# Side-chain replacements in a minibinder against a MOSC domain protein

An arginine set between a leucine and an isoleucine on one strand marks this site, and more arginines crowd the surrounding surface. The target is a MOSC domain-containing protein from Micrococcales, and the binder is a helical minibinder of 66 residues.

Target sequence: MPDQPRVHTIHVAKARRLPTRVVEQVEAEEGKGLVGDRYHGSKHRHVTIQTLTDLADASADLGQEIDPGLTRRNVTLTHGDLPTKPGTFLRIGDVELQVLRIAAPCRLLDDWIAPGAMRAMHARGGVVCRLLSSGTIRAGDVVVWDDPTDAQGTSR

Starting binder: GAENMTDDEKEIQAAYIMQQYYEIMFALGMIEETMEKFKKEMYEKHPEYFGTEEEFEEFYKDFFED

Modelled complex:
Amino acid sequence: MPDQPRVHTIHVAKARRLPTRVVEQVEAEEGKGLVGDRYHGSKHRHVTIQTLTDLADASADLGQEIDPGLTRRNVTLTHGDLPTKPGTFLRIGDVELQVLRIAAPCRLLDDWIAPGAMRAMHARGGVVCRLLSSGTIRAGDVVVWDDPTDAQGTSR
Amino acid sequence: GAENMTDDEKEIQAAYIMQQYYEIMFALGMIEETMEKFKKEMYEKHPEYFGTEEEFEEFYKDFFED
């Protein structure tokens, strides 16, 4: 059974006021972020990750389909119960990451998607990660993570 | 505590604290006045994890704004 999550799509935006665009791959730089993305160089926000599972649930609550690019998260996974516990380790292909926090839905989602989107995305907004290594993230990459009940924020 | 933690460990703990306050804020309707009250309380009660006021404002902005 192929039940490992994979990278479904990748979105980047050159600036906060510009729309996201789909890319087939993106360069990840340890400690800095995704090359070509608006967060590159940020101390606290290198990569945002969401799942199609969460978006489907949010879409059902909102009453309309939510385009992954309108959430402005970088990496959309095919599925999975994405861990939100700070300190949890993940790997996308060969790129190592650590969950820092939830990507809390903000009121701007109502402007970008539709009224009520912020509430529909509650507990479904994905996570913000920091990059622990450099490499290329590609659509189709396998994604794995440590069990969040065992995570201490210091192990892989 | 915090005095024996690395910067990375402090950031992880700060994120945990802020997530707990976010859930309270959400349960109360994400009302601006309520959020400002909990934002001030969060920093006042946990300054050792958030650093300077400027560092806290940046962390808060990154958490709650895109």

All structures here are predicted, and the effect of each replacement is inferred from those models rather than measured.

The binder's first helix runs past the target's Arg130, Pro86, Arg101, Ile102 and His122. Its third helix and tail lie by the target's His44, Arg101, Arg38 and Arg45. Each variant is built on, and compared with, the best design so far, called the incumbent.

## Glutamine in place of Phe26

Glutamine at this first-helix position is predicted to weaken binding. The phenylalanine rests against the target's Arg119 and His122, whereas the variant cannot be placed with confidence. A flat, nonpolar ring probably covers these side chains better than a flexible amide. The starting design remains the incumbent.

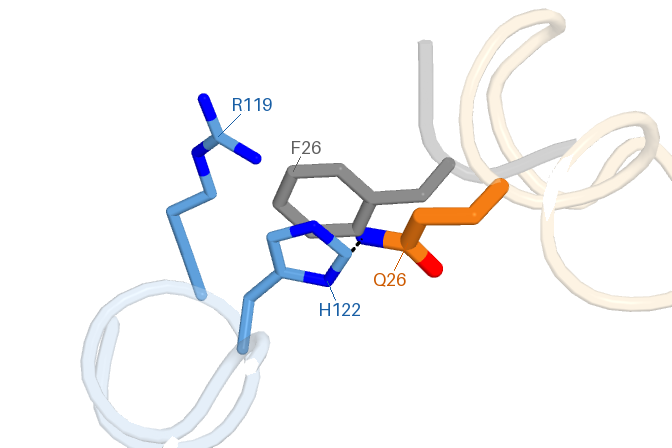
Glutamine in place of Phe26 near Arg119 and His122, with the old side chain gray, the new one orange and target residues blue. These views use one predicted model apiece and draw its polar contacts as dashes; the text follows the consensus of the predictions, so the two can differ.

## Arginine in place of Phe63

This third-helix replacement is predicted to be harmful. Phe63 lies against the target's Arg101, Ile102 and Ala104, while arginine brings a positive charge close to Arg101, a likely source of repulsion. The binder's Gln19 also loses its packing against Arg101, and its Met30 loses a backbone hydrogen bond to the target's Arg107. Phenylalanine stays.

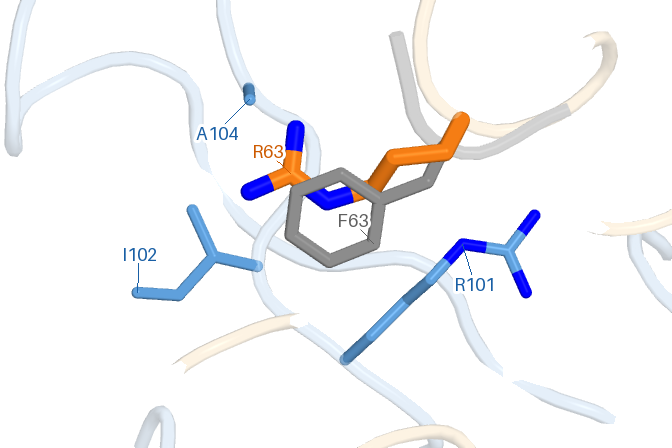
Arginine in place of Phe63, with the target's Arg101, Ile102 and Ala104.

## Glutamine in place of Glu9

Removing this charge from the first helix is predicted to be harmless. Neither side chain keeps a lasting contact with the target, so there is little to gain or lose. The incumbent is unchanged.

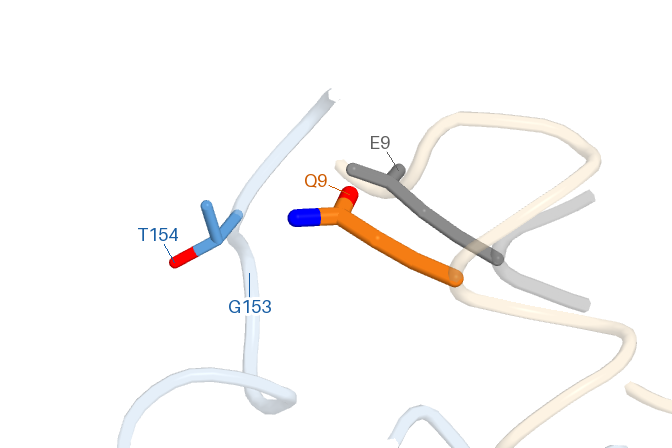
Glutamine in place of Glu9, with the target's Gly153 and Thr154.

## Glutamate in place of Asp66

Lengthening the binder's last residue leaves predicted binding about the same. Aspartate forms salt bridges with the target's Arg38, Arg45 and Arg72 and a hydrogen bond to Tyr39. Glutamate trades Arg72 for Arg73, bonds to Tyr39 through its backbone and reaches Cys106 and Trp112. This arginine cluster seems to accept either acid, and aspartate stays.

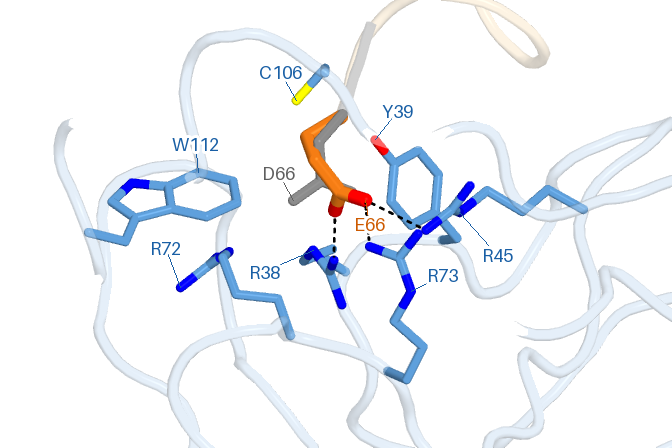
Glutamate in place of Asp66 among the target's Arg38, Arg45, Arg72 and Arg73.

## Glutamine in place of Asp8

Glutamine near the start of the first helix is predicted to be harmless. The salt bridge to the target's Arg130 becomes a hydrogen bond, and the packing against it persists. The charge appears dispensable, but with no gain the variant is set aside.

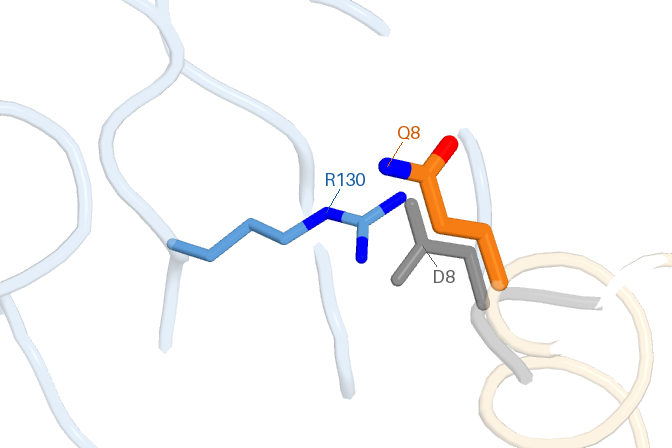
Glutamine in place of Asp8 beside the target's Arg130.

## Tyrosine in place of Glu9

Predicted binding hardly moves with tyrosine here. Like the glutamate, the ring finds no consistent partner on the target. The starting design is still the incumbent.

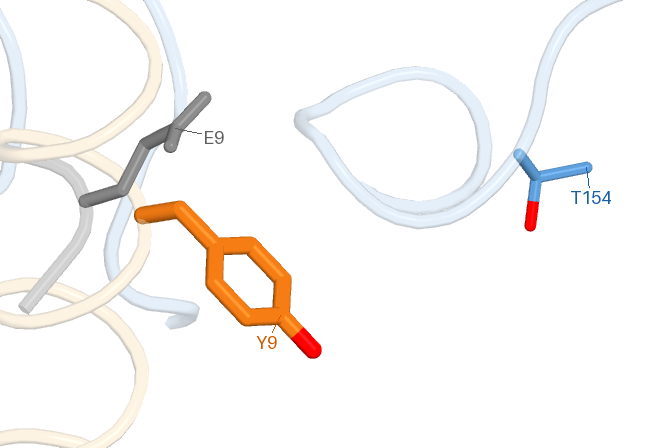
Tyrosine in place of Glu9, with the target's Thr154.

## Asparagine in place of Ala15

Asparagine midway along the first helix is predicted to strengthen binding. Alanine touches only the target's Pro86, whereas asparagine also reaches Leu100 and Arg101 and hydrogen-bonds to the latter. A small amide plausibly fills spare room while giving the arginine a polar partner.

The binder's Gln19 gains a bond to the backbone of the target's Thr84. Its Gln19 and Asp62 lose contacts with the target's Arg101, and its Glu11 with Leu100. This variant becomes the incumbent.

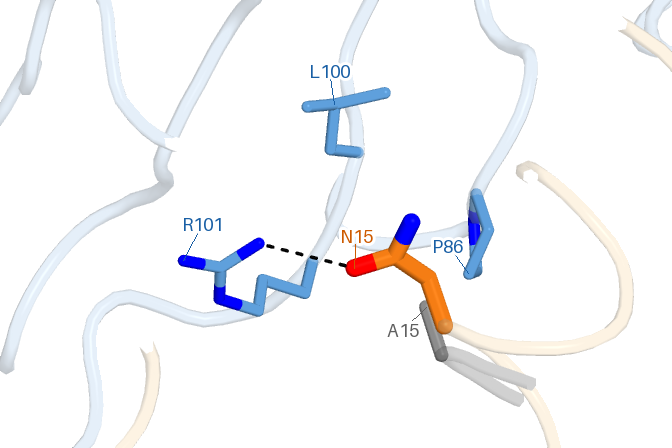
Asparagine in place of Ala15, with the target's Pro86, Leu100 and Arg101.

## Glutamine in place of Glu9, alongside Asn15

On this incumbent, the replacement is predicted to be very harmful. Position 9 still has no stable partner, although the binder's Glu23 loses its hydrogen bond to the target's His122. The contacts do not explain so large a drop from a previously neutral change. Glu9 stays.

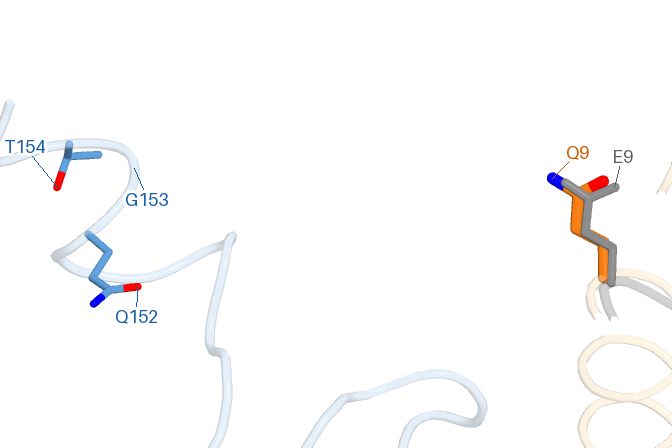
Glutamine in place of Glu9, with the target's Gln152, Gly153 and Thr154.

## Phenylalanine in place of Tyr22, alanine in place of Gly29, glutamine in place of Glu58

Together these replacements are predicted to weaken binding greatly, and the variant has no reliable modelled position. In the incumbent, Tyr22 lies against the target's Ile102, Ala104 and His122, the backbone of loop residue Gly29 bonds to the target's Arg107, and Glu58 grazes the target's His44. Losing the hydroxyl, the loop flexibility or the charge could each matter, and none can be singled out. The incumbent stands.

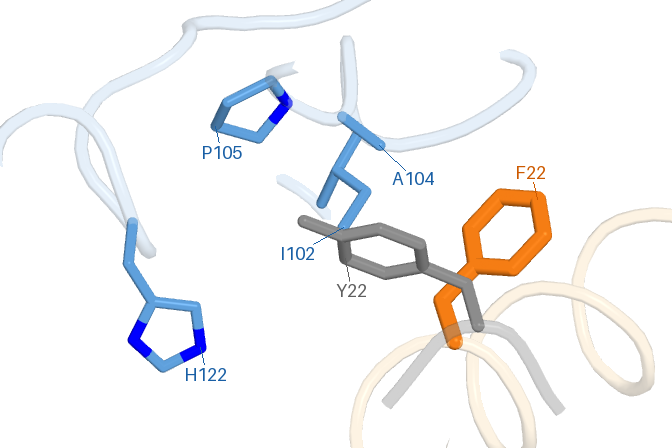
Phenylalanine in place of Tyr22, with the target's Ile102, Ala104, Pro105 and His122.

## Aspartate in place of Glu55, leucine in place of Phe63, valine in place of Phe64

This set of third-helix replacements is predicted to be helpful. Asp55 forms a salt bridge with the target's Lys43, where glutamate had no regular partner. Leu63 only brushes the target's Arg101 and Ala104, giving up the ring's fuller packing. Val64, like its predecessor, just reaches the target's Cys106.

Elsewhere, the binder's Tyr22 bonds to the backbone of the target's Pro105, its Met30 meets the target's Met118, and its Asp62 pairs with the target's Arg16. Contacts from binder Asn15, Gln19 and Glu65 to target Pro86, Thr84 and Arg45, respectively, lapse. Smaller side chains may let the helices settle differently, but the credit belongs to the set, which is carried forward whole.

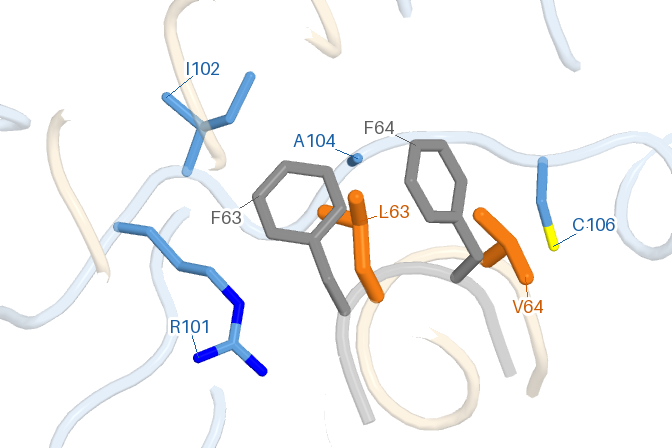
Leucine in place of Phe63 and valine in place of Phe64, with the target's Arg101, Ile102, Ala104 and Cys106.

## Arginine in place of Asp8

Reversing this charge is predicted to be harmless. The salt bridge to the target's Arg130 gives way to neighboring positive charges, while the binder's Gly29 gains a backbone bond to the target's Arg107. As with glutamine, position 8 seems to contribute little. Aspartate is retained.

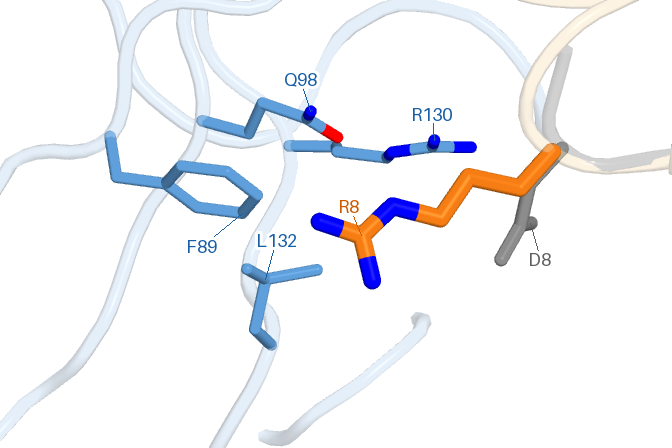
Arginine in place of Asp8 near the target's Gln98 and Arg130.

## Tryptophan in place of Asp62

Tryptophan in the third helix is predicted to weaken binding sharply. Aspartate pairs with the target's Arg16, hydrogen-bonds to Ser42 and touches Tyr39. The indole lies against Arg16, Tyr39 and His44 without those polar bonds, and the binder's Tyr22 loses its bond to the target's Pro105. The bulky ring may shift the binder's seating. Asp62 stays.

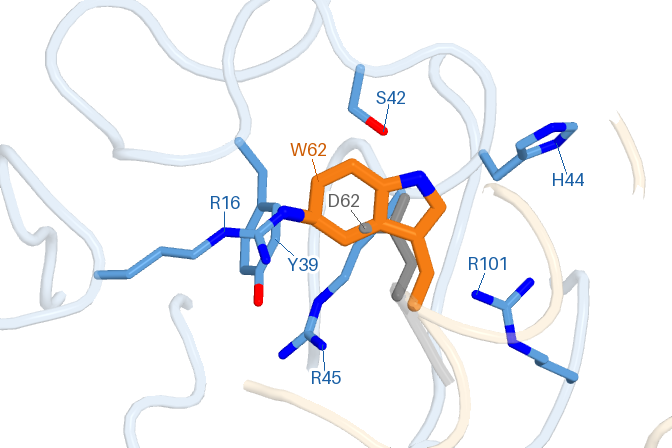
Tryptophan in place of Asp62, with the target's Arg16, Tyr39, Ser42 and His44.

## Lysine in place of Gln13, leucine in place of Tyr22 and of Phe59

The combination is predicted to be harmful. Position 13 stays clear of the target, and Leu59 still meets the target's His44. Leu22 keeps contact with the target's Ile102 and Ala104 but cannot hydrogen-bond to the Pro105 backbone as tyrosine does. New contacts from binder Phe26 to target Pro105 and from binder Gly29 to target Arg107 do not compensate. The lost bond is a plausible but unisolated cause, and the incumbent holds.

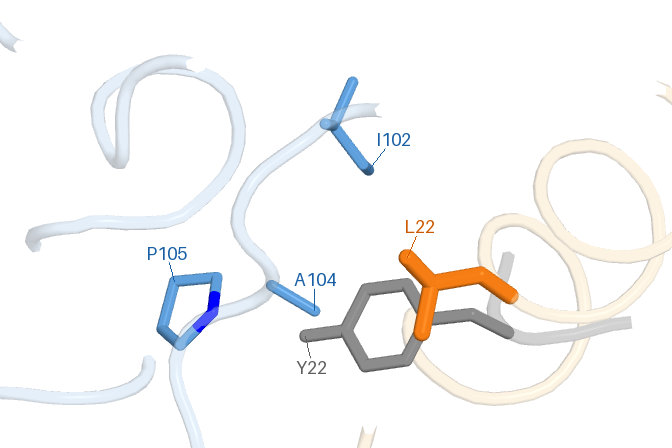
Leucine in place of Tyr22, with the target's Ile102, Ala104 and Pro105.

## Arginine in place of Phe26

With arginine here, binding is predicted to weaken greatly. Both side chains touch the target's His122, but the binder's Glu23 loses its hydrogen bond to that histidine. Taken with the glutamine variant, this suggests that a flexible polar chain substitutes poorly for the ring. Phe26 is kept.

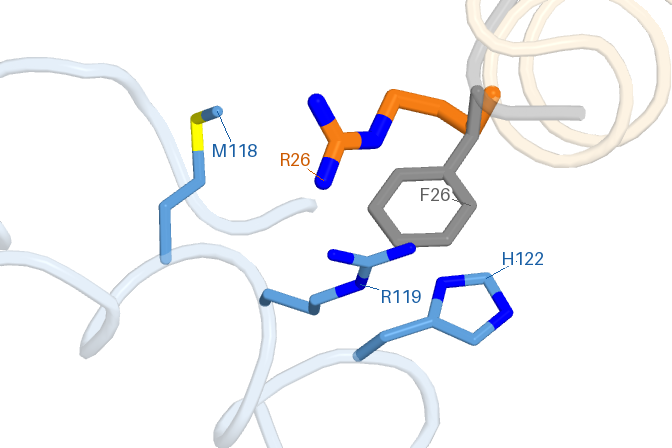
Arginine in place of Phe26, with the target's Met118, Arg119 and His122.

## Asparagine in place of Gln19

Shortening this first-helix amide is predicted to be helpful. Asparagine preserves the packing against the target's Ile102 and the hydrogen bond to its backbone, and adds contact with Arg101. The binder's Gly29 and Met30 also gain contacts with the target's Arg107. The shorter chain may let the helix sit closer to the strand. This variant is the new incumbent.

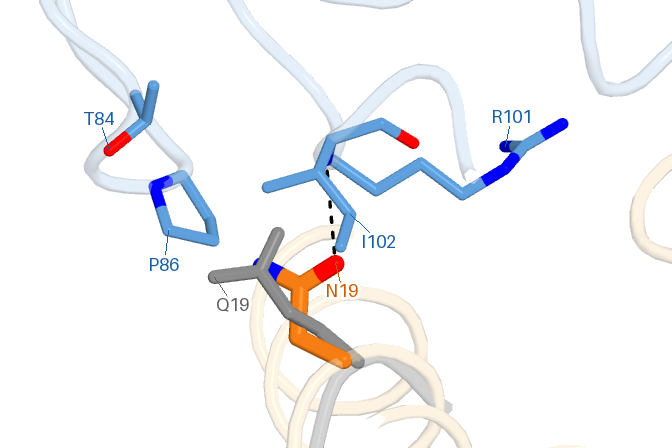
Asparagine in place of Gln19, with the target's Pro86, Arg101 and Ile102.

## Arginine in place of Leu63

This replacement is predicted to be very harmful. Leucine only skims the target's Ala104 and Cys106, yet with arginine the binder's placement becomes uncertain. Repulsion from the target's Arg101, suggested by the earlier arginine here, would fit both results. Leucine remains.

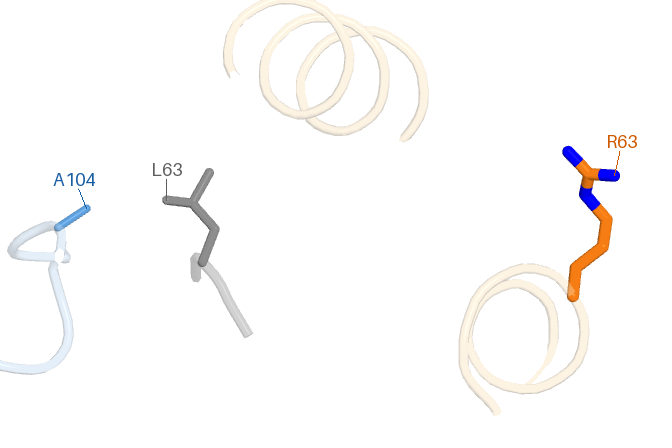
Arginine in place of Leu63 near the target's Ala104, with the variant laid onto the earlier design's pose.

## Glutamine in place of Glu9, alongside Asn19

Here the replacement is predicted to be harmless. Position 9 again holds no contact, while the binder's Asp62 picks up packing against the target's Arg45. The earlier drop therefore looks specific to that design or that prediction. The incumbent keeps Glu9.

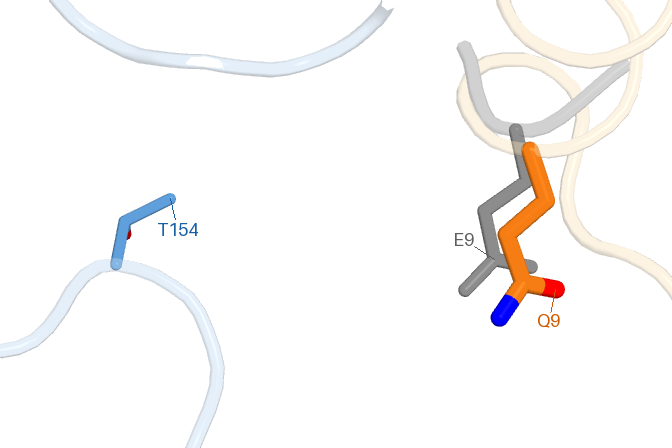
Glutamine in place of Glu9, with the target's Thr154.

## Glutamine in place of Phe59

Glutamine at this third-helix position is predicted to weaken binding severely. The phenylalanine lies against the target's His44 and Arg101, and the variant yields no trustworthy placement. Nonpolar bulk probably matters here, since leucine at least kept the His44 contact, albeit in a variant predicted to be weaker. Phe59 stays.

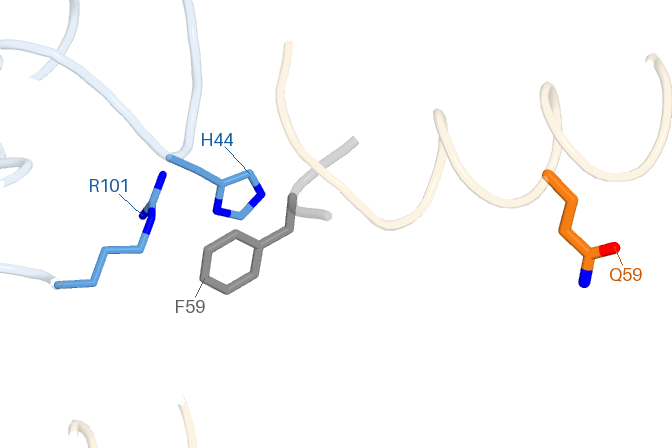
Glutamine in place of Phe59 near the target's His44 and Arg101, with the variant laid onto the earlier design's pose.

## Leucine in place of Asp62

Leucine is predicted to be harmless. It gives up the hydrogen bond to the target's Ser42 and rests against Tyr39, His44 and Arg45, while the binder's Asp55 loses its salt bridge to the target's Lys43. The acid thus appears optional, pointing to size as tryptophan's problem, although Asp62 already lacks its salt bridge to the target's Arg16 in this incumbent. The variant is not adopted.

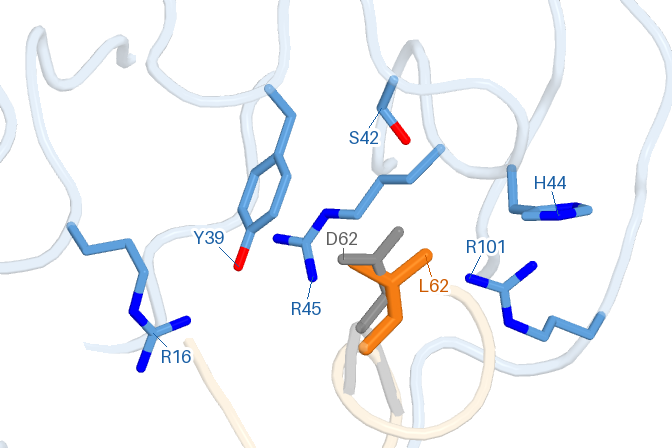
Leucine in place of Asp62, with the target's Tyr39, Ser42, His44 and Arg45.

## The final design

The best design overall carries Asn15, Asn19, Asp55, Leu63 and Val64. It is predicted to bind far better than the starting design, with a confidently modelled interface.

Final binder: GAENMTDDEKEIQANYIMNQYYEIMFALGMIEETMEKFKKEMYEKHPEYFGTEEDFEEFYKDLVED

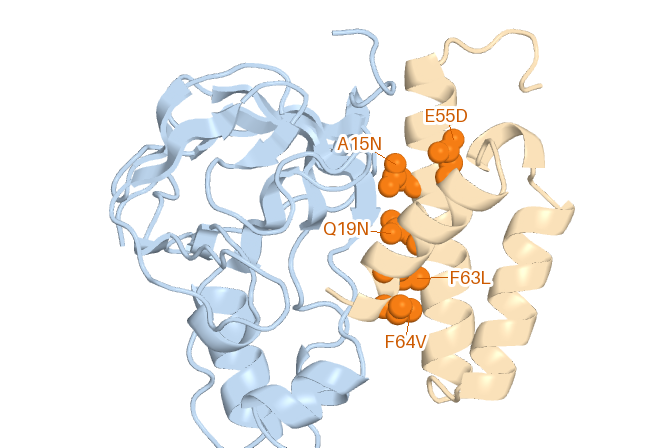
The final complex, with the target pale blue, the binder pale orange and side chains that differ from the start as orange spheres.

## What this target wants from a binder

The predictions favor short amides at binder positions 15 and 19, hydrogen-bonding to the target's Arg101 and the Ile102 backbone. They favor phenylalanine at 26, against the target's Met118, Arg119 and His122, and at 59, against its His44 and Arg101. Tyrosine at 22 bonds to the target's Pro105 backbone and seems worth keeping, though it is never replaced alone.

Aspartate at 55, leucine at 63 and valine at 64 are favored as a group. Either acid at 66 suits the target's arginine cluster. Position 8 tolerates varied charge, and position 9 is usually indifferent, with one unexplained exception.

The predictions disfavor glutamine or arginine at 26, glutamine at 59, a ring as large as tryptophan at 62, and arginine at 63, where it would face the target's Arg101.